# Variants of a nanobody designed against lysozyme

The target is a protostome lysozyme: MFSKLLILAALLGTTLANTCLHCICQVESGCKPIGCHMDVGSLSCGYYQIKLPYYEDCGQPGKRSGESTETAWKRCANEYSCATTCVENYIKRYGFECPGKGSCQKTARIHNGGPRGCQNSGTEGYWNKVHSCCGCS

The starting nanobody, numbered sequentially along its chain, is: EVQLVESGGGLVQPGRSLTLSCAASGFTFSFASMGWYRQAPGKQRELVAAIYLTTTRYADSVKGRFTISRDNAKNSIYLQMNSLRPEDTALYYCAALVHEAGNSTFYWGQGTQVTVSS

Predicted structure:
């Protein structure tokens, strides 16, 4: 049970800044290394619930010489800094397809819906959750 | 100041080719996502082609006919447009998504007109 003071402080933004990526992490996993879970026919892993094709598109950070992509993906997704780098790289790769949106909106909707996430109305609910967490645009 | 300056537009007959150029300045060019959007009269601006590092993407309507390229030494991107069709008629915008200081910002050129008419 959280005290009203703790909840009020969080709502008033007296905590350290909630970045866009922190709030995406919170929405996906509570910002914890939750391992891999089957999500309708494919695995999503770790802090940001990253799927294998996503890891491939983000440049495979942390992959070791001779290691399978699958092993590298699962390890990276469950390490906060590696997973964050992967999300950042993914957005750098695909963010060009999201003109006219603020930085966090493009990040959240592309993370949730892939390269065309900003054109997919199905990502609006996800964006609303992230926005409520950070107040970011 | 970020600047994107397009050139190479014009009036051409169907089946001909054009090359568009975009010279960029005011940001670290090699790490930006860049590309081309177009807007025909009465329509929404739409993606034509994008390039990030060595990865390219194309709108379905131009795939196989248009090629995007980048020259980091000249801070420029190009769009080679082959087998032009009347439906390619549009104002073509160079655009860049620039990532700095925890933000990503979209910048647009002023556009160069391409008109394909028989």
């Amino acid at each position: 049970m959280f005290s009203k003071l703790l909840i009020l402080a969080a709502l008033l933004g007296t905590t350290l800044a909630n970045t866009c990526l922190h709030c995406i992490c919170q929405v996906e996993s509570g910002c914890k290394p939750i391992g891999c879970h089957m999500d309708v026919g494919s695995l999503s892993c770790g802090y940001y619930q990253i799927k294998l094709p996503y890891y491939e598109d983000c440049g495979q950070p942390g992959k070791r010489s001779g290691e399978s992509t699958e092993t590298a993906w699962k390890r990276c997704a469950n390490e906060y800094s590696c997973a964050t780098t992967c999300v950042e790289n993914y957005i750098k790769r695909y963010g060009f397809e999201c003109p006219g949106k603020g930085s966090c909106q493009k990040t959240a909707r592309i993370h949730n819906g892939g390269p065309r996430g900003c054109q997919n109305s199905g990502t609006e609910g996800y964006w609303n959750k992230v926005h409520s967490c950070c107040g970011c645009s | 100041e970020v600047q994107l300056v397009e050139s190479g537009g014009g009036l051409v007959q169907p089946g001909r080719s054009l090359t568009l150029s975009c010279a960029a300045s005011g940001f670290t060019f090699s790490f930006a996502s860049m590309g081309w959007y177009r807007q025909a009269p009465g329509k929404q601006r739409e993606l034509v082609a994008a390039i990030y590092l060595t990865t390219t993407r194309y709108a379905d309507s131009v795939k196989g006919r248009f090629t995007i390229s980048r020259d980091n030494a000249k801070n420029s991107i190009y769009l080679q447009m082959n087998s032009l069709r009347p439906e390619d008629t549009a104002l073509y915008y160079c655009a860049a998504l620039v990532h700095e200081a925890g933000n990503s910002t979209f910048y647009w050129g002023q556009g160069t007109q391409v008109t394909v008419s028989s």

No experimental measurements underlie these structures or binding outcomes; all are computed predictions.

1. Relative to the starting design, p.Gly35Ser weakens the predicted association with the target. Gly35, in the binder's CDR1, only grazes target Phe96, and the mutant has no reliably modelled binding position. Glycine has no side chain, so even serine may crowd this spot. The start remains the working design.

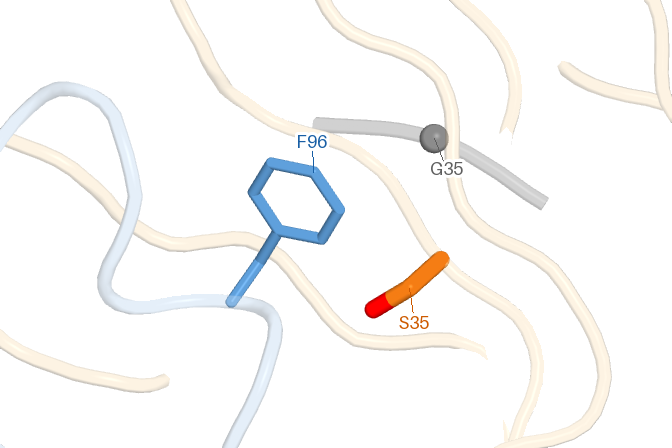
The p.Gly35Ser edit beside target Phe96, with the old residue in gray, the new in orange and the target in blue. Here and below, any dashes link polar atoms that lie close in one sampled model; the description keeps to bonds found in a majority of the models.

2. With p.Arg57Leu and p.Phe106Thr installed, the nanobody is expected to be an inferior binder. Arg57 in CDR2 lies against target Tyr94 and forms a salt bridge with target Glu97, while Phe106 in CDR3 rests on target Phe96 and Pro99. The edits remove a positive charge and an aromatic ring together, and the resulting complex is uncertain, so neither can be blamed alone. Both are dropped.

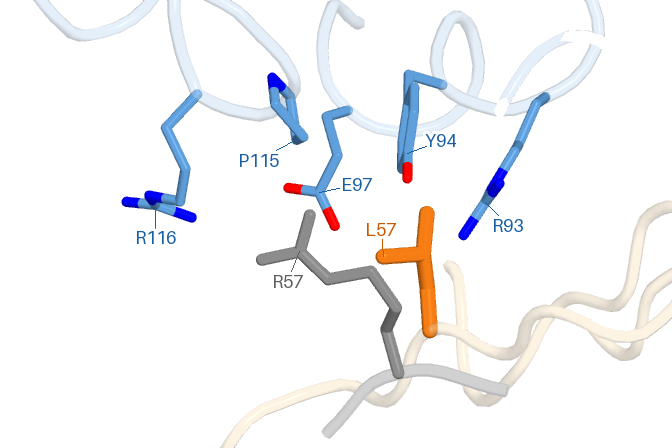
The p.Arg57Leu edit with target Arg93, Tyr94, Glu97, Pro115 and Arg116.

3. The mutant carrying p.Ser104Phe far outperforms the working design in predicted binding. Ser104 in CDR3 hydrogen-bonds to target Ser103 through both side chain and backbone. Phenylalanine keeps the backbone bond and lays its ring against Glu88, Ile91 and Lys92 on a target helix. Covering the isoleucine and the nonpolar stems of its charged neighbours probably outweighs the lost hydroxyl. Binder His99 also gains contact with target Glu88, and binder Asn103 with target Ser103. This mutant becomes the working design.

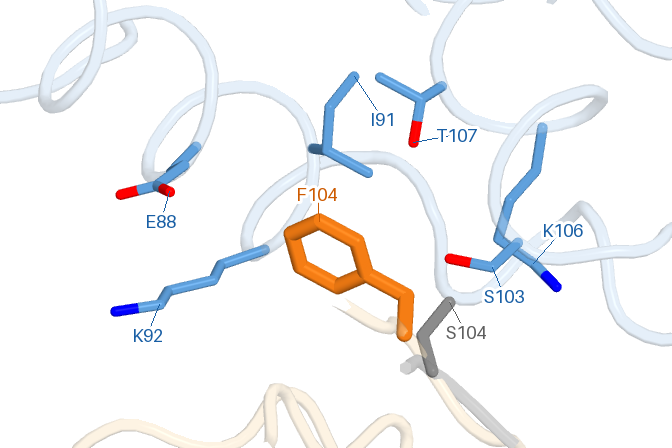
The p.Ser104Phe edit with target Glu88, Ile91, Lys92 and Ser103.

4. Compared with the working design, p.Phe106Leu greatly weakens the computed association. Binder Phe106 contacts Phe96 and Pro99 in a target loop. Leucine is also hydrophobic, but its branched shape may fit these rings poorly. The mutant cannot be placed on the target with confidence, leaving that idea untested, and the edit is discarded.

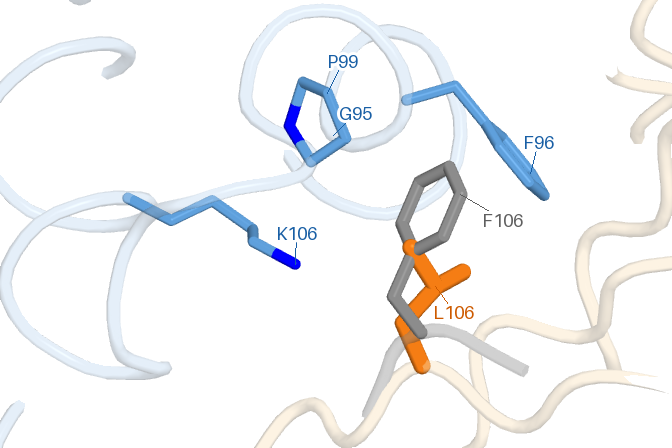
The p.Phe106Leu edit with target Gly95, Phe96, Pro99 and Lys106.

5. With p.Ser33Arg in place, the nanobody is predicted to be a much poorer binder. Ser33 in CDR1 hydrogen-bonds to the backbone of target Lys92 and touches target Phe96. No dependable complex emerges for the mutant, but arginine is plausibly too long for a site so close to the target's main chain. Serine stays.

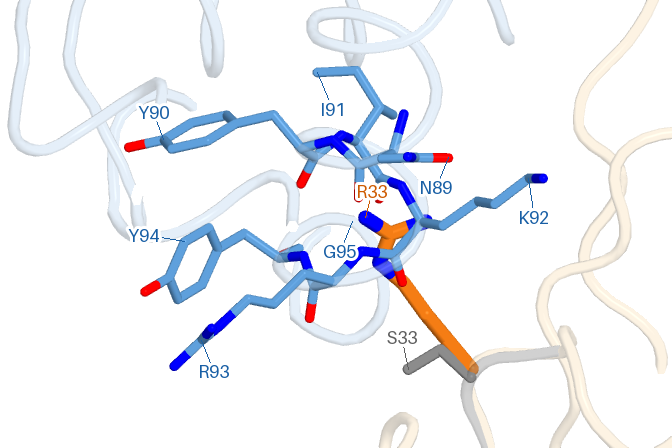
The p.Ser33Arg mutant laid onto the working design's pose, with target residues Asn89 through Gly95.

6. The mutant combining p.Arg57Tyr and p.His99Tyr falls far short of the working design in modelled binding. Binder Tyr57 only brushes target Glu97, where arginine makes a salt bridge. In CDR3, Tyr99 keeps histidine's contacts with target Glu88 and Lys92 and adds a hydrogen bond to Glu88, while binder Phe104 loses contact with that glutamate. The missing salt bridge is the likelier cause, although the pair does not isolate it. The working design is unchanged.

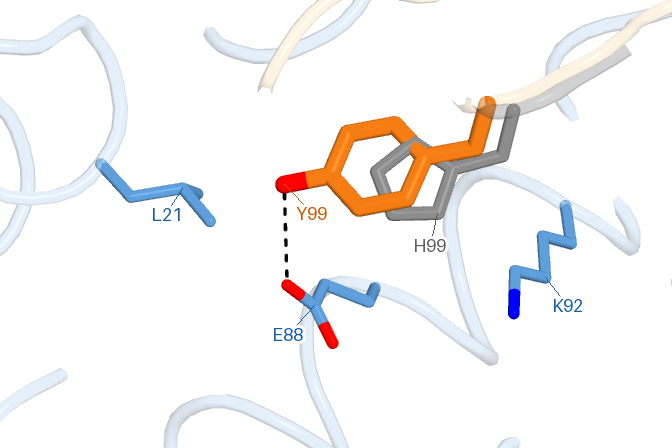
The p.His99Tyr edit with target Leu21, Glu88 and Lys92.

7. Relative to the working design, p.Phe106Thr alone leaves the predicted association about the same. The binder's ring no longer sits against target Phe96 and Pro99, and threonine makes only glancing contact with target Pro99 and Lys106. The ring therefore seems dispensable in this background, and the contacts do not explain why threonine is tolerated when leucine is not. The result casts suspicion on p.Arg57Leu in mutant 2, though that binder lacks Phe104. The working design keeps Phe106.

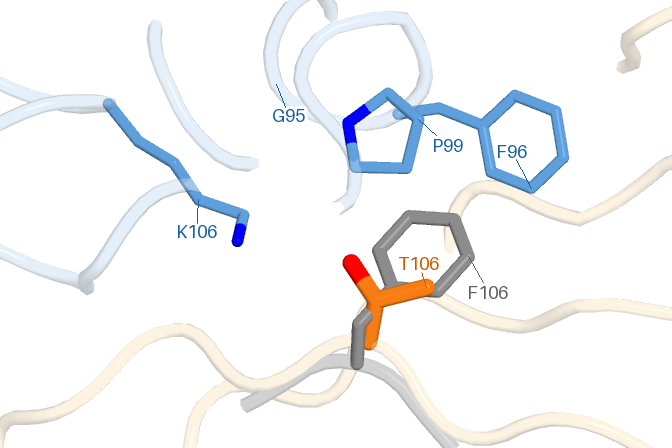
The p.Phe106Thr edit with target Gly95, Phe96, Pro99 and Lys106.

8. With p.Phe104Leu and p.Phe106Ser installed, the nanobody is expected to be a markedly inferior binder. CDR3 gives up one ring facing target Glu88, Ile91 and Lys92 and another facing target Phe96 and Pro99. The smaller replacements probably cover less nonpolar surface, but their placement is uncertain and their effects cannot be separated. Neither is kept.

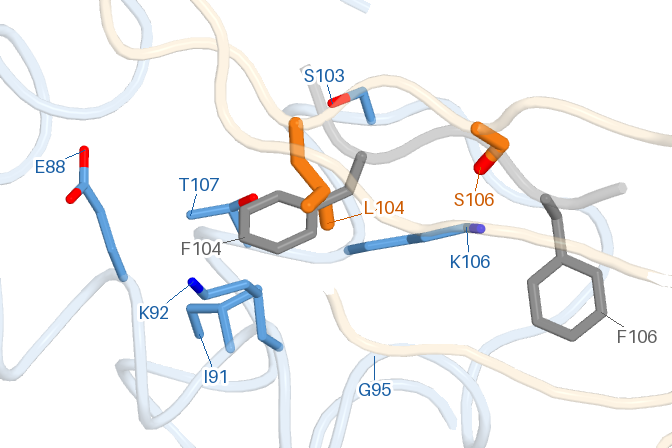
The p.Phe104Leu and p.Phe106Ser edits with target Glu88, Ile91, Lys92, Gly95, Ser103 and Lys106.

9. The mutant bearing p.Ser33Leu substantially underperforms the working design in computed binding. Leucine has no hydroxyl to reproduce serine's hydrogen bond to the backbone of target Lys92, and the model settles on no trustworthy arrangement. Because an uncharged residue fares poorly just as arginine does, bulk or the lost bond is a better explanation than charge. The edit is rejected.

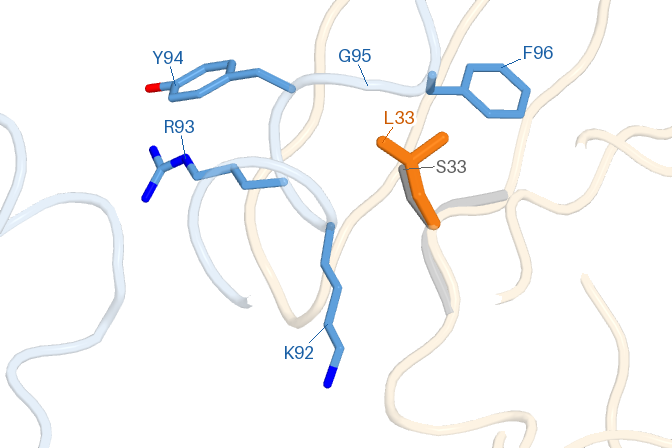
The p.Ser33Leu mutant superposed on the working design's pose, with target residues Lys92 through Phe96.

10. Against the working design, p.Gly35Ile sharply weakens the modelled association. A hydrophobic side chain might in principle extend glycine's marginal contact with target Phe96, but the mutant has no well-defined binding mode. Since polar serine and nonpolar isoleucine are both unfavourable, the position seems to lack room for a side chain. The binder keeps Gly35.

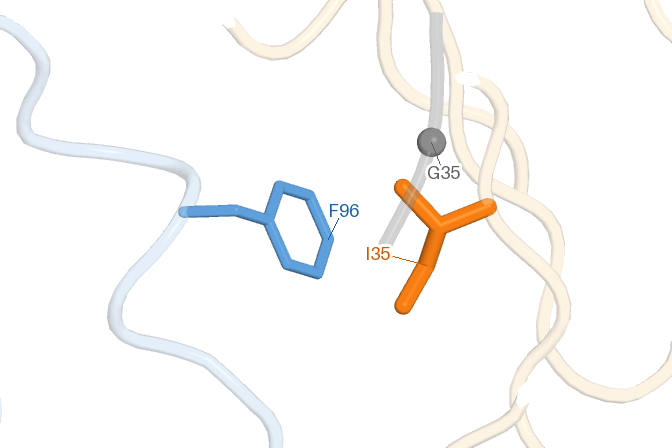
The p.Gly35Ile edit beside target Phe96.

11. With p.Ser33Tyr introduced, the nanobody is predicted to bind far less well. Tyrosine has a hydroxyl, but probably holds it too far out to replace serine's bond to the backbone of target Lys92. Its own contacts cannot be assigned reliably. Arginine, leucine and tyrosine together suggest a need for a small residue, and binder Ser33 is retained.

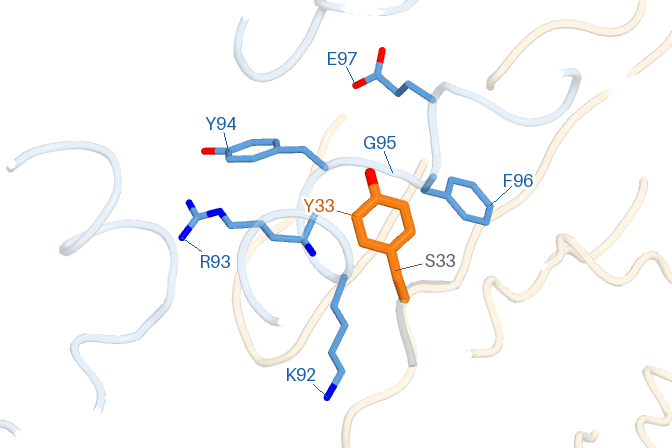
The p.Ser33Tyr mutant overlaid on the working design's pose, with target residues Lys92 through Glu97.

12. The mutant carrying p.Leu97Ser trails the working design by a wide margin in predicted binding. Leu97 in CDR3 nestles against target Gly95, Phe96 and Lys106. The mutant complex is unresolved, but a short, polar serine would likely leave a gap in this nonpolar packing. Leucine stays.

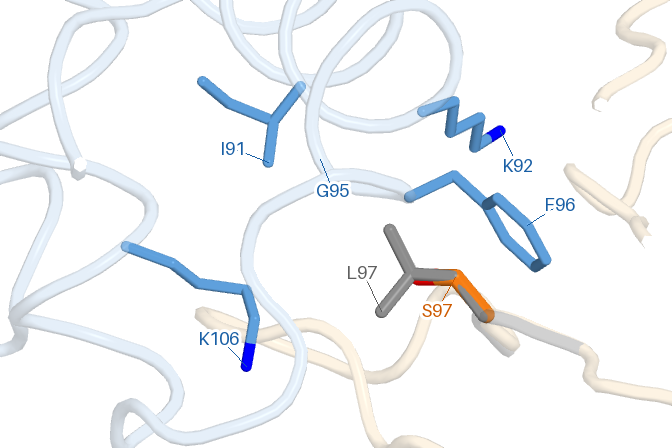
The p.Leu97Ser mutant laid onto the working design's pose, with target Ile91, Lys92, Gly95, Phe96 and Lys106.

13. Relative to the working design, p.Asn103Glu strengthens the computed association. Asn103 in the binder's CDR3 simply rests against target Ser103, whereas glutamate forms a hydrogen bond with it. The longer side chain and its carboxylate, a good acceptor, may be better placed to engage this polar helix residue. The edit joins p.Ser104Phe in the working design.

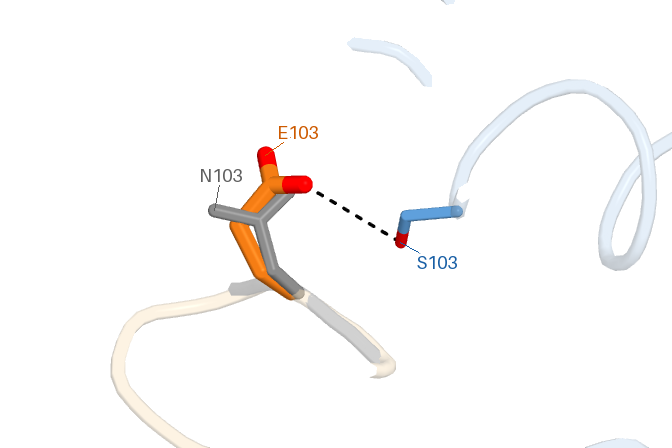
The binder's p.Asn103Glu edit beside target Ser103.

14. With p.Ala95Val and p.Phe104Glu installed, the nanobody is expected to be a far weaker binder. Ala95, at the base of CDR3, touches target Phe96, where valine may be too bulky. Glutamate replaces the ring covering target Ile91 and Lys92 and would bring a negative charge near target Glu88. Either edit could be responsible, and no credible complex is available to distinguish them. Both are dropped.

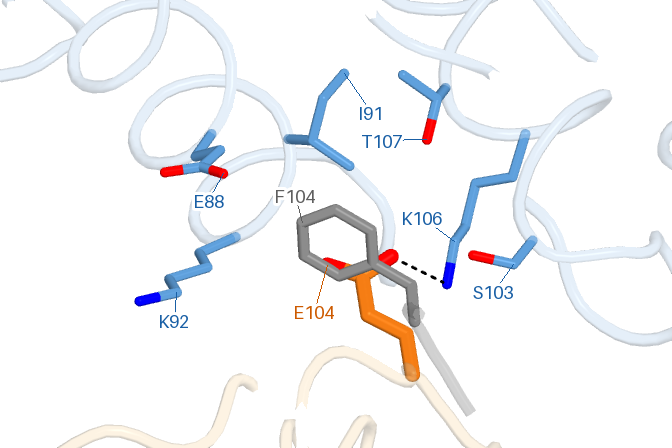
The p.Phe104Glu edit with target Glu88, Ile91, Lys92 and Ser103.

15. The mutant combining p.Phe31Ser and p.His99Tyr outperforms the working design in predicted binding. Position 31 in CDR1 only skims target Lys92 with either side chain. Binder Tyr99 again preserves histidine's contacts with target Glu88 and Lys92 and adds a hydrogen bond to Glu88. Meanwhile, binder Ser33 loses contact with target Phe96, and binder Phe104 with target Glu88. The new bond may drive the gain, which would fit p.Arg57Tyr being the liability in mutant 6, but neither edit is tested alone. Both are carried forward.

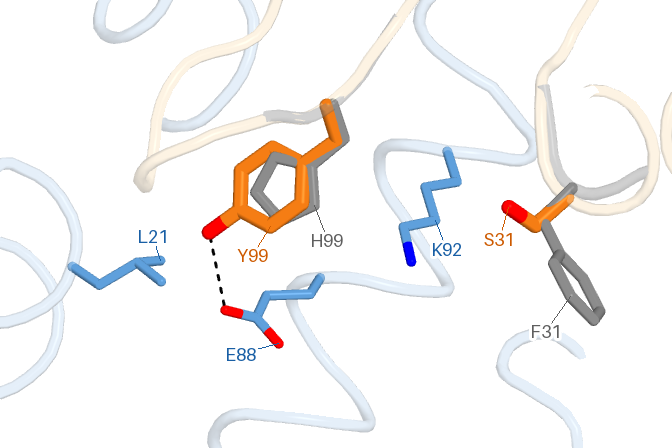
The p.His99Tyr and p.Phe31Ser edits with target Leu21, Glu88 and Lys92.

The best design overall carries p.Phe31Ser, p.His99Tyr, p.Asn103Glu and p.Ser104Phe. It is predicted to bind far better than the start, and its interface is modelled with confidence. Its sequence is: EVQLVESGGGLVQPGRSLTLSCAASGFTFSSASMGWYRQAPGKQRELVAAIYLTTTRYADSVKGRFTISRDNAKNSIYLQMNSLRPEDTALYYCAALVYEAGEFTFYWGQGTQVTVSS

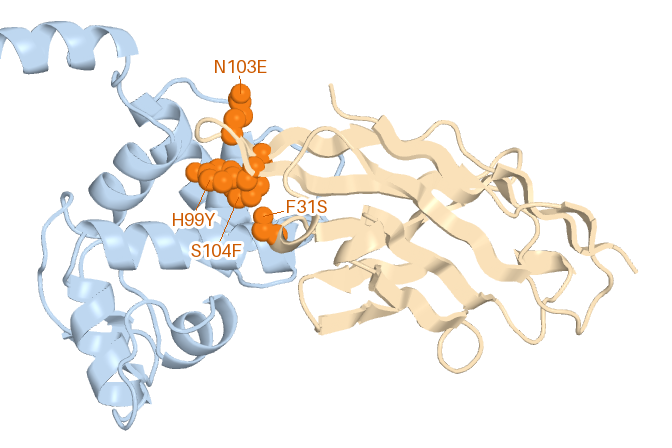
The final complex, with the target in pale blue, the binder in pale orange and the side chains that differ from the start as orange spheres.

The predictions favour a binder that surrounds target Phe96 and Pro99 with nonpolar side chains. Binder Tyr37, Leu47, Ala50, Ala95, Leu97, Phe106 and Trp108 form this surface, and Tyr37 also hydrogen-bonds to the backbone of target Phe96. Against the neighbouring helix, the clearest gain comes from phenylalanine at binder position 104, covering target Ile91 and Lys92. The favoured polar pairings are binder Ser33 with the backbone of target Lys92, binder Glu103 with target Ser103, binder Arg57 with target Glu97, and binder Tyr99 with target Glu88. Support for the last two comes only from paired edits.

On the binder, the predictions argue against enlarging Ser33 or Gly35, making Leu97 small and polar, and, less certainly, removing the charge of Arg57 or the ring of Phe104. Position 106 accepts phenylalanine or threonine but not leucine, so hydrophobicity alone is a poor guide there.